A two-helix minibinder on a glutaredoxin domain-containing protein

A binder for this site has to cover a greasy helical surface while accommodating the charged loops beside it, with a basic stretch at one end and an acidic one at the other. The target is a glutaredoxin domain-containing protein from the PACMAD clade of grasses, and the binder has 81 residues. Every structure described here, and every effect on binding, comes from computation rather than experiment.

Target sequence: MGRESRQAPMKLEPCRGAQWGRMGDFHPAHNTCKRAPPLDFVFTLQAGINLLVAMALDKAKEIVASSPVVVFSKTHCPYSARAKQLLTELGASYEVVELDVESDGPELQAALAEWTGQRTVPNVFIKEKRIGGCDATMAMHNAGNLVPLLTEAGVIASATAAPSL

Starting binder: PSMLARMTSMLLPLVPAAMRYLERYRGRLERLRARTRSGADRAEIDRDLADVAYNYAQLERQFAFLDSLDTAGEEAARRRQ

Predicted structure:
Amino acid sequence: MGRESRQAPMKLEPCRGAQWGRMGDFHPAHNTCKRAPPLDFVFTLQAGINLLVAMALDKAKEIVASSPVVVFSKTHCPYSARAKQLLTELGASYEVVELDVESDGPELQAALAEWTGQRTVPNVFIKEKRIGGCDATMAMHNAGNLVPLLTEAGVIASATAAPSL
Amino acid sequence: PSMLARMTSMLLPLVPAAMRYLERYRGRLERLRARTRSGADRAEIDRDLADVAYNYAQLERQFAFLDSLDTAGEEAARRRQ
């Protein structure tokens, strides 16, 4: 009898409270850990990253909900400047979030990309609805639809409004 | 800095630590496999090795993600100065 002939291999220690496995395909908004690791550290890290993404998404949605017109922008982006210039020329009030200056701009940009499918700036929202980038905003204007939408949102004066009585 | 930026900075260095843990765990599984004669037990160890490899690859992607956020955040801090 050799020591190894009936030496049962060490049974793998059962996971306490959860199963060790794959964390799943990477997706910022999902918790994909399928099996508890032998070390809770790896599971906790995954949960922390998922929480970061969820909180960034919630903040982006809160910003969009907080103002009738929100432009996510970068200070050095000519397309962002062009979209802001159009809104300014139309006399609209709008909020700007400069993702290259905000301390959490990178986290917000990642959340916007996950939420909307658009990573690029400008990213324009009117009444919580995504308009899109510079080209989409210009196209809406050239079609004659932007000014009525901004007027309905209450960010520019109605050109045909009679004085309120 | 905002809470989100602080979370990114806090999480980023933990990813390499988790990867180093998985490298050591993989080594232990490989040594266990080498002294395991039962085919059923070897198959279970092989499943665990596959899971380690999968989770390691996920950590590599998560590192790239967090590193990109942290780098952009450093650039944003410089722009505020």

At the outset, the binder's first helix lays Leu4, Met7, Leu11, Leu14 and Val15 along the target helix running from Phe41 to Ala56. The second helix returns alongside it and reaches the target's Asp100 and Val101. Each mutant is made from the working design, the best so far, and compared with it.

The first mutant changes leucine 14 to phenylalanine, leucine 22 to isoleucine, leucine 32 to glutamine and aspartate 48 to serine, and is predicted to bind worse. Phe14 keeps the target's Leu45 and adds its Phe41, while Ile22 finds its Trp20 and Val42. However, Gln32 gives up the target's Met10, and as the binder shifts, its Ala76 and Arg79 stop resting on Val101 and Asp100. The local gains apparently do not cover these losses.

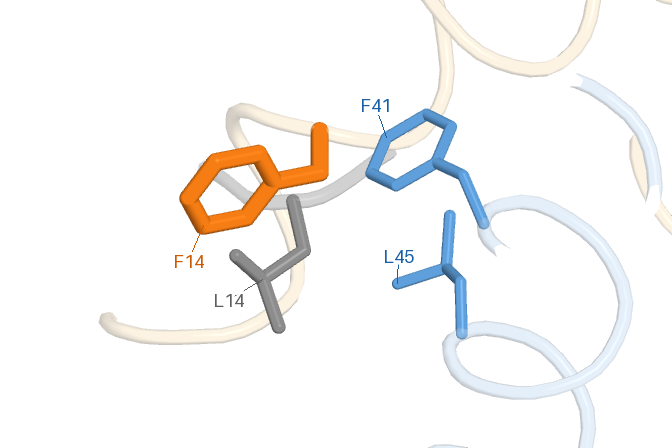
Leucine 14 to phenylalanine beside the target's Phe41 and Leu45, with the old side chain gray, the new one orange and target residues blue. Here and below, any dashes link polar atoms that lie close in one sampled model; the discussion ignores those that don't recur across predictions.

With leucine 14 to threonine, aspartate 48 to glutamine, aspartate 51 to tyrosine and leucine 69 to phenylalanine, predicted affinity decreases sharply. The shorter, more polar Thr14 only grazes the target's Leu45. Tyr51 trades a salt bridge with the target's Arg22 for nonpolar contact with its Leu39 and Phe43. Although Phe69 adds the target's Ala110, the binder's Ala72, Ala76 and Arg79 all lose contacts in the altered pose.

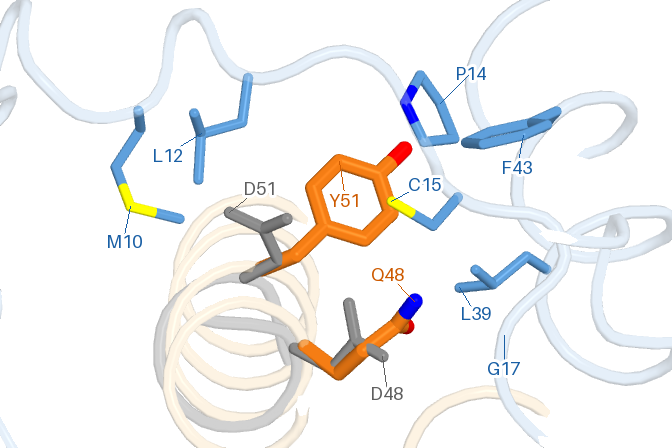
Aspartate 51 to tyrosine and aspartate 48 to glutamine, with target residues including Leu12, Leu39 and Phe43.

Changing leucine 59 to tryptophan and arginine 80 to phenylalanine gives a much poorer predicted binder. Trp59 lies against the target's Val42, whereas the leucine met Met23. Arg80 donates a hydrogen bond to the backbone of the target's Val101, which phenylalanine cannot do, and Phe80 finds no lasting partner. The binder moves, and its Leu11 slips from Leu52 to Leu45.

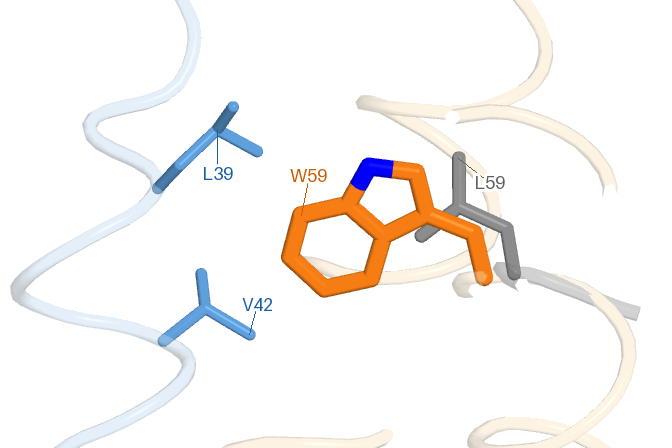
Leucine 59 to tryptophan near the target's Leu39 and Val42.

Aspartate 51 to lysine, paired with glutamine 62 to isoleucine, has a strongly negative predicted effect. No reliable complex emerges, so only the old contacts offer clues. Lysine reverses a charge that paired with the target's Arg22, and isoleucine cannot make the glutamine's hydrogen bond to the target's Gln46. Either could contribute.

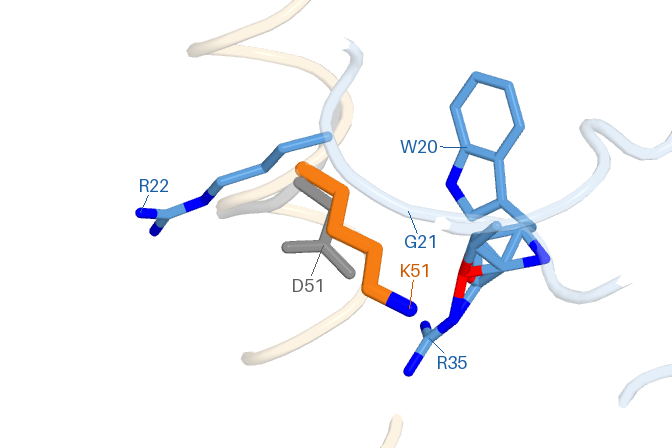
Aspartate 51 to lysine, laid onto the earlier pose near the target's Arg22 and Arg35.

The mutant with tyrosine 25 to arginine and glutamate 75 to alanine is predicted to bind better. Tyr25 rested on the target's Pro38, but neither new side chain touches the target consistently. The pose changes and the binder becomes more positive, yet the contacts do not explain the gain. Both substitutions enter the working design.

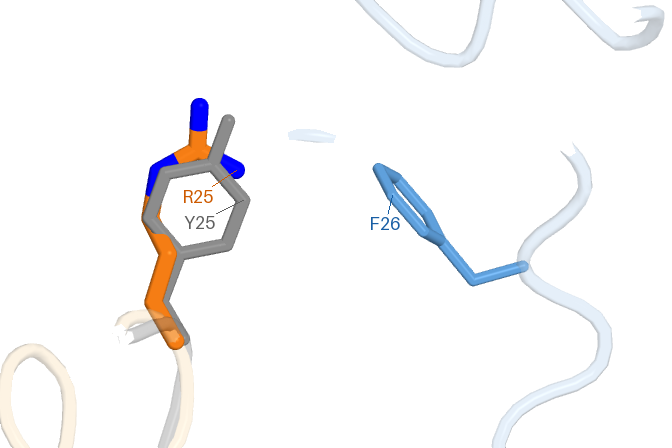
Tyrosine 25 to arginine, shown with the target's Phe26.

When proline 13, proline 16, glutamate 23 and glutamate 74 each change to arginine, predicted affinity increases. None of these positions has a stable target contact before or after. The binder resettles, with its Leu22 moving from the target's Val42 to Phe41, its Leu59 joining Phe41 and its Gln58 meeting Val42, while its Leu69 leaves Glu107. Proline lacks the amide hydrogen that a helix uses, so removing two may regularize the first helix, although the added charge could also matter. All four arginines are carried forward.

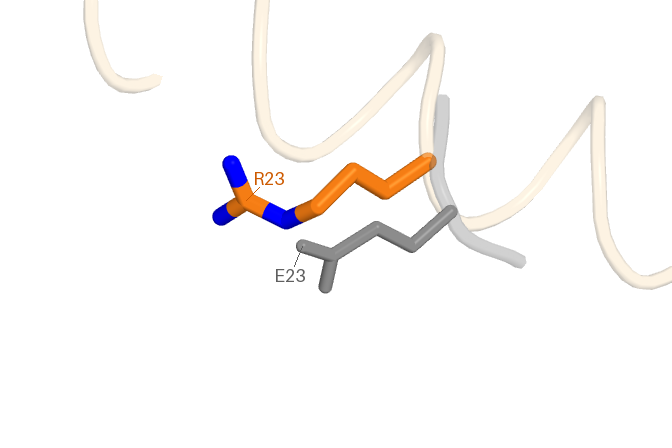
Glutamate 23 to arginine, with no target residue near enough to draw.

Tyrosine 54 to glycine together with phenylalanine 65 to valine makes a poorer predicted binder. Tyr54 has no regular partner in the current pose, but Phe65 spans the target's Ile49, Val53 and Ala110, and the shorter valine holds none of them. A new salt bridge from the binder's Arg80 to Glu102 does not make up the difference. The vacated patch is a likely cause, though glycine may also weaken the helix.

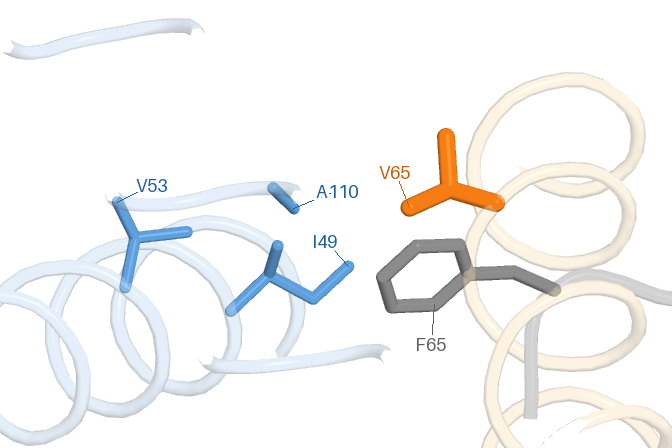
Phenylalanine 65 to valine opposite the target's Ile49, Val53 and Ala110.

Leucine 4 to serine with leucine 66 to valine is predicted to bind far worse, and the binder cannot be placed with confidence. In the working design, Leu4 nestles among the target's Leu52, Met55, Ala56, Asp104 and Glu107, and Leu66 covers its Ile49. Both substitutions shorten a side chain, presumably leaving nonpolar surface uncovered.

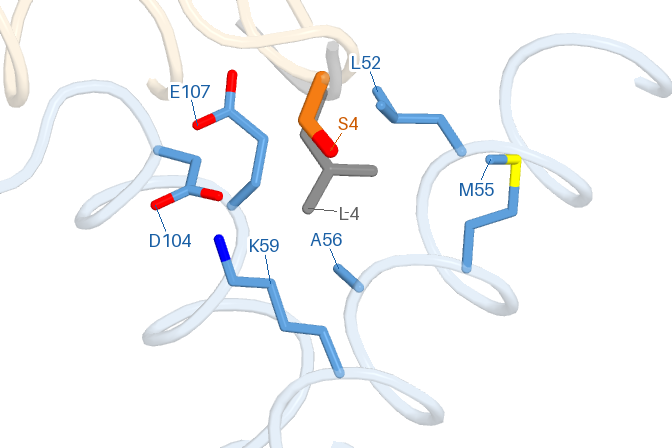
Leucine 4 to serine, laid onto the earlier pose among the target's Leu52, Met55, Ala56 and Glu107.

For leucine 22 to proline and asparagine 55 to glutamine, the predicted effect is roughly neutral. The pose adjusts, Pro22 lets go of the target's Phe41, and Gln55 only brushes the Val42 that the asparagine lay against. These two contacts therefore seem dispensable. The working design is unchanged.

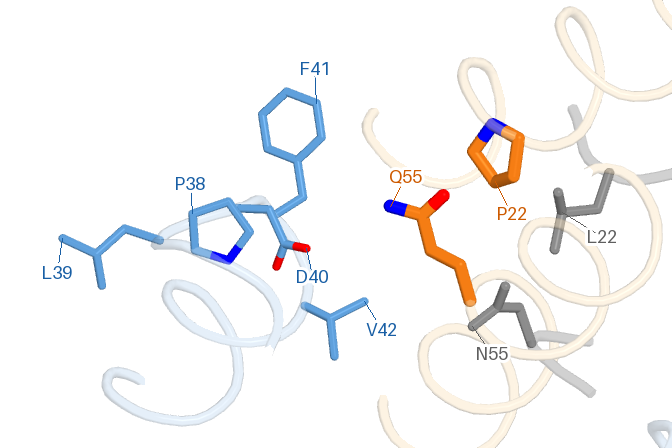
Asparagine 55 to glutamine and leucine 22 to proline beside the target's Pro38 to Val42.

Predicted affinity decreases steeply with leucine 14 to asparagine, aspartate 48 to serine, leucine 69 to glutamine and alanine 72 to asparagine. The modelled pose is too uncertain to interpret. Polar amides, which are costly to bury without partners, replace side chains that covered the target's Leu45 and Pro106. Serine also removes the charge with which Asp48 now pairs with the target's Lys34.

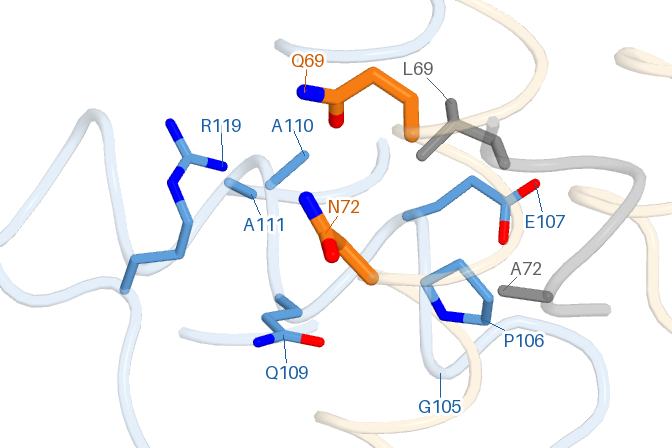
Leucine 69 to glutamine and alanine 72 to asparagine, laid onto the earlier pose near the target's Pro106, Glu107 and Ala110.

A mutant changing leucine 4, methionine 7 and glutamate 44 each to tyrosine, and tyrosine 54 to phenylalanine, is a much poorer predicted binder. Tyr4 retains the leucine's neighbors. Tyr7 hydrogen-bonds to the backbone of the target's Gly48 but abandons its Leu51 and Met55, and Tyr44 forfeits a salt bridge to its Lys34. The binder's Ser2 loses its backbone hydrogen bond to Ser103 and its Leu11 leaves Leu52, suggesting that the rings push the first helix out of place.

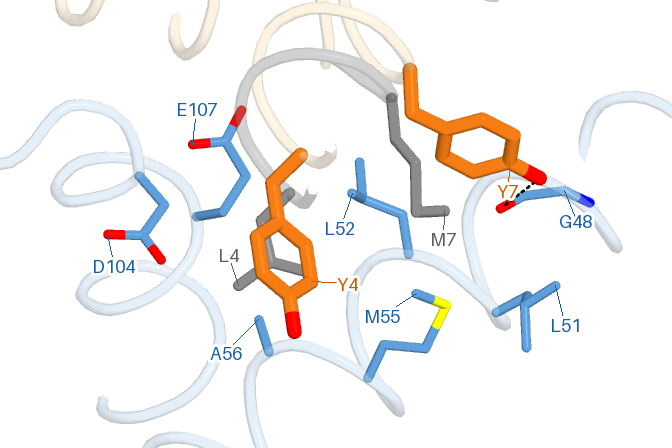
Leucine 4 and methionine 7, each changed to tyrosine, with the target's Gly48, Leu51, Leu52 and Met55.

Combining leucine 4 to asparagine, leucine 22 to glutamine, glutamate 44 to phenylalanine and phenylalanine 65 to leucine has a large negative predicted effect, with no dependable arrangement of the two chains. Asn4 is a polar group in place of one that sat against the target's Leu52 and Met55. Phe44 cannot form the salt bridge to the target's Lys34, and Leu65 offers less surface than the ring. Their shares cannot be separated.

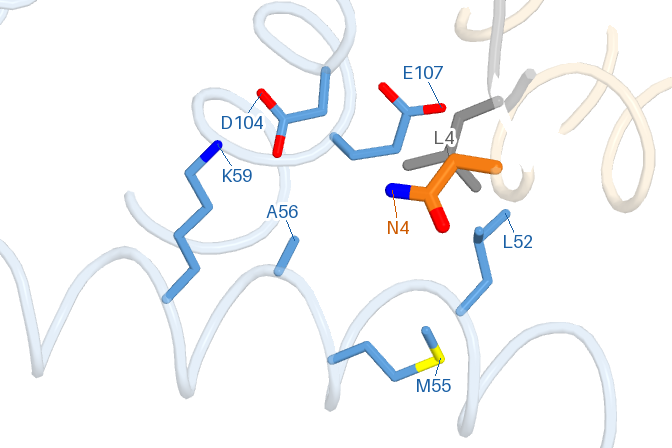
Leucine 4 to asparagine, with the target's Leu52, Met55, Ala56 and Glu107.

The mutant carrying leucine 4 to alanine, valine 15 to isoleucine, aspartate 51 to glutamate and arginine 80 to lysine is predicted to bind much worse. Ala4 reaches only the target's Glu107, leaving the leucine's hydrophobic partners behind. Ile15 keeps the target's Leu45 and Glu51 meets its Ala36, but Lys80 touches its Val101 without arginine's backbone hydrogen bond. In the shifted pose, the binder also loosens its hold on Leu52 and Phe41.

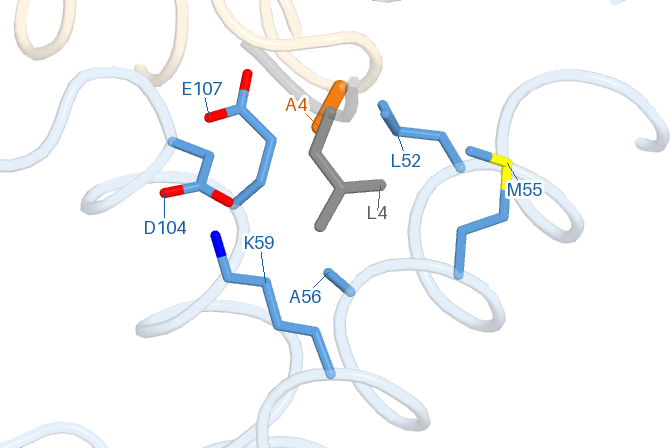
Leucine 4 to alanine amid the target's Leu52, Met55, Ala56 and Glu107.

With leucine 69 to methionine and alanine 76 to isoleucine, predicted affinity decreases. Met69 keeps the target's Pro106 and adds its Glu107. The bulkier Ile76 touches the target's Asp100 instead of Val101, and the binder's Arg79 loses its salt bridge to that aspartate. A small residue at 76 may be what lets the arginine approach.

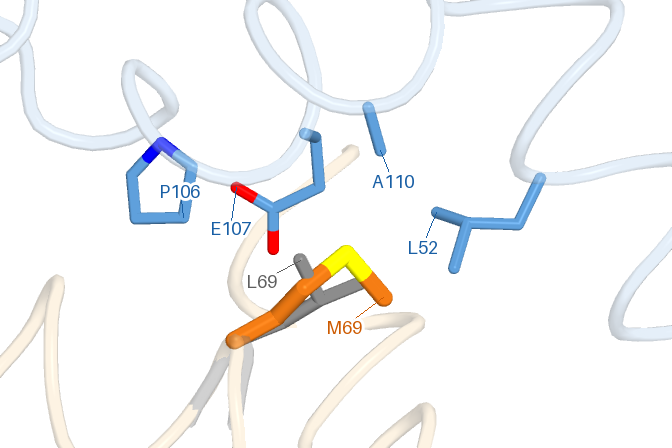
Leucine 69 to methionine near the target's Pro106 and Glu107.

Changing methionine 3 to isoleucine, leucine 14 to valine, tyrosine 54 to isoleucine and leucine 66 to methionine yields a far poorer predicted binder, whose position is unresolved. The old side chains at 3, 14 and 66 met the target's Met55, Leu45 and Ile49, respectively. The replacements are all nonpolar, so shape may be at fault, or the lower helix propensity of β-branched residues.

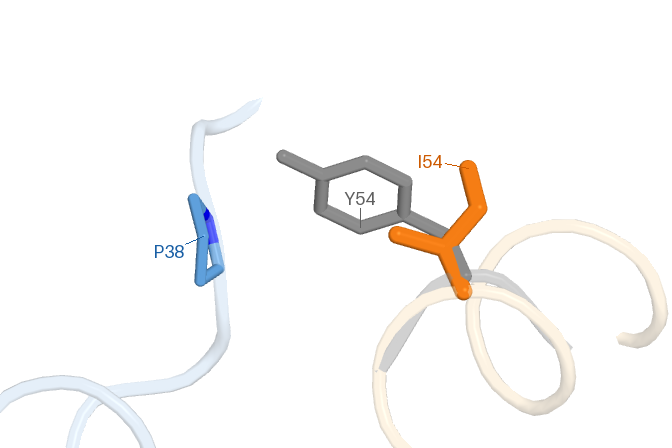
Tyrosine 54 to isoleucine, laid onto the earlier pose near the target's Pro38.

The best design overall is thus the sixth mutant, with arginine at 13, 16, 23, 25 and 74 and alanine at 75. It is predicted to bind far better than the starting design, and its interface is modelled with confidence.

Final binder: PSMLARMTSMLLRLVRAAMRYLRRRRGRLERLRARTRSGADRAEIDRDLADVAYNYAQLERQFAFLDSLDTAGRAAARRRQ

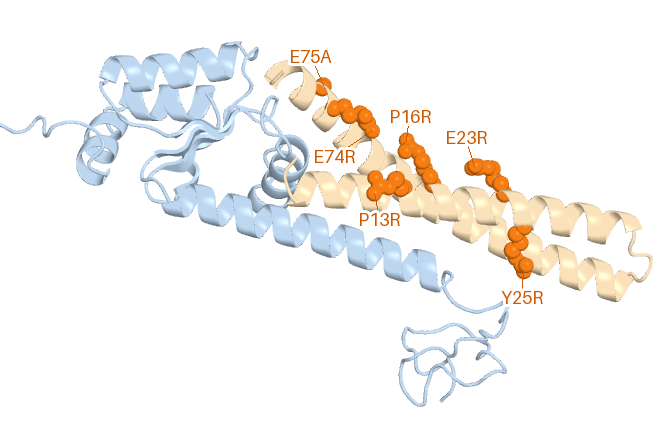
The final complex, with the target pale blue, the binder pale orange and side chains that differ from the start as orange spheres.

Because substitutions always come in groups, the lessons for single positions are inferences. The predictions favor a binder with leucine at 4, methionine at 7 and leucines at 11 and 14 along the target's Leu45 to Ala56 face. Across from these, they favor an aromatic ring at 65 and leucine at 66 over the target's Ile49, and leucine at 69 on its Pro106. Around this core, the preferred binder has acids at 44 and 48 for the target's Lys34, glutamine at 62 for its Gln46, and a small residue at 76 with arginines at 79 and 80 for its Asp100 and Val101.

The predictions disfavor shrinking the core side chains or making them polar, crowding the first helix with rings, and removing the peripheral salt bridges and hydrogen bonds. The predicted gains come from positions that end up without target contacts, where arginine or alanine replaces proline, glutamate or tyrosine and the core residues are kept.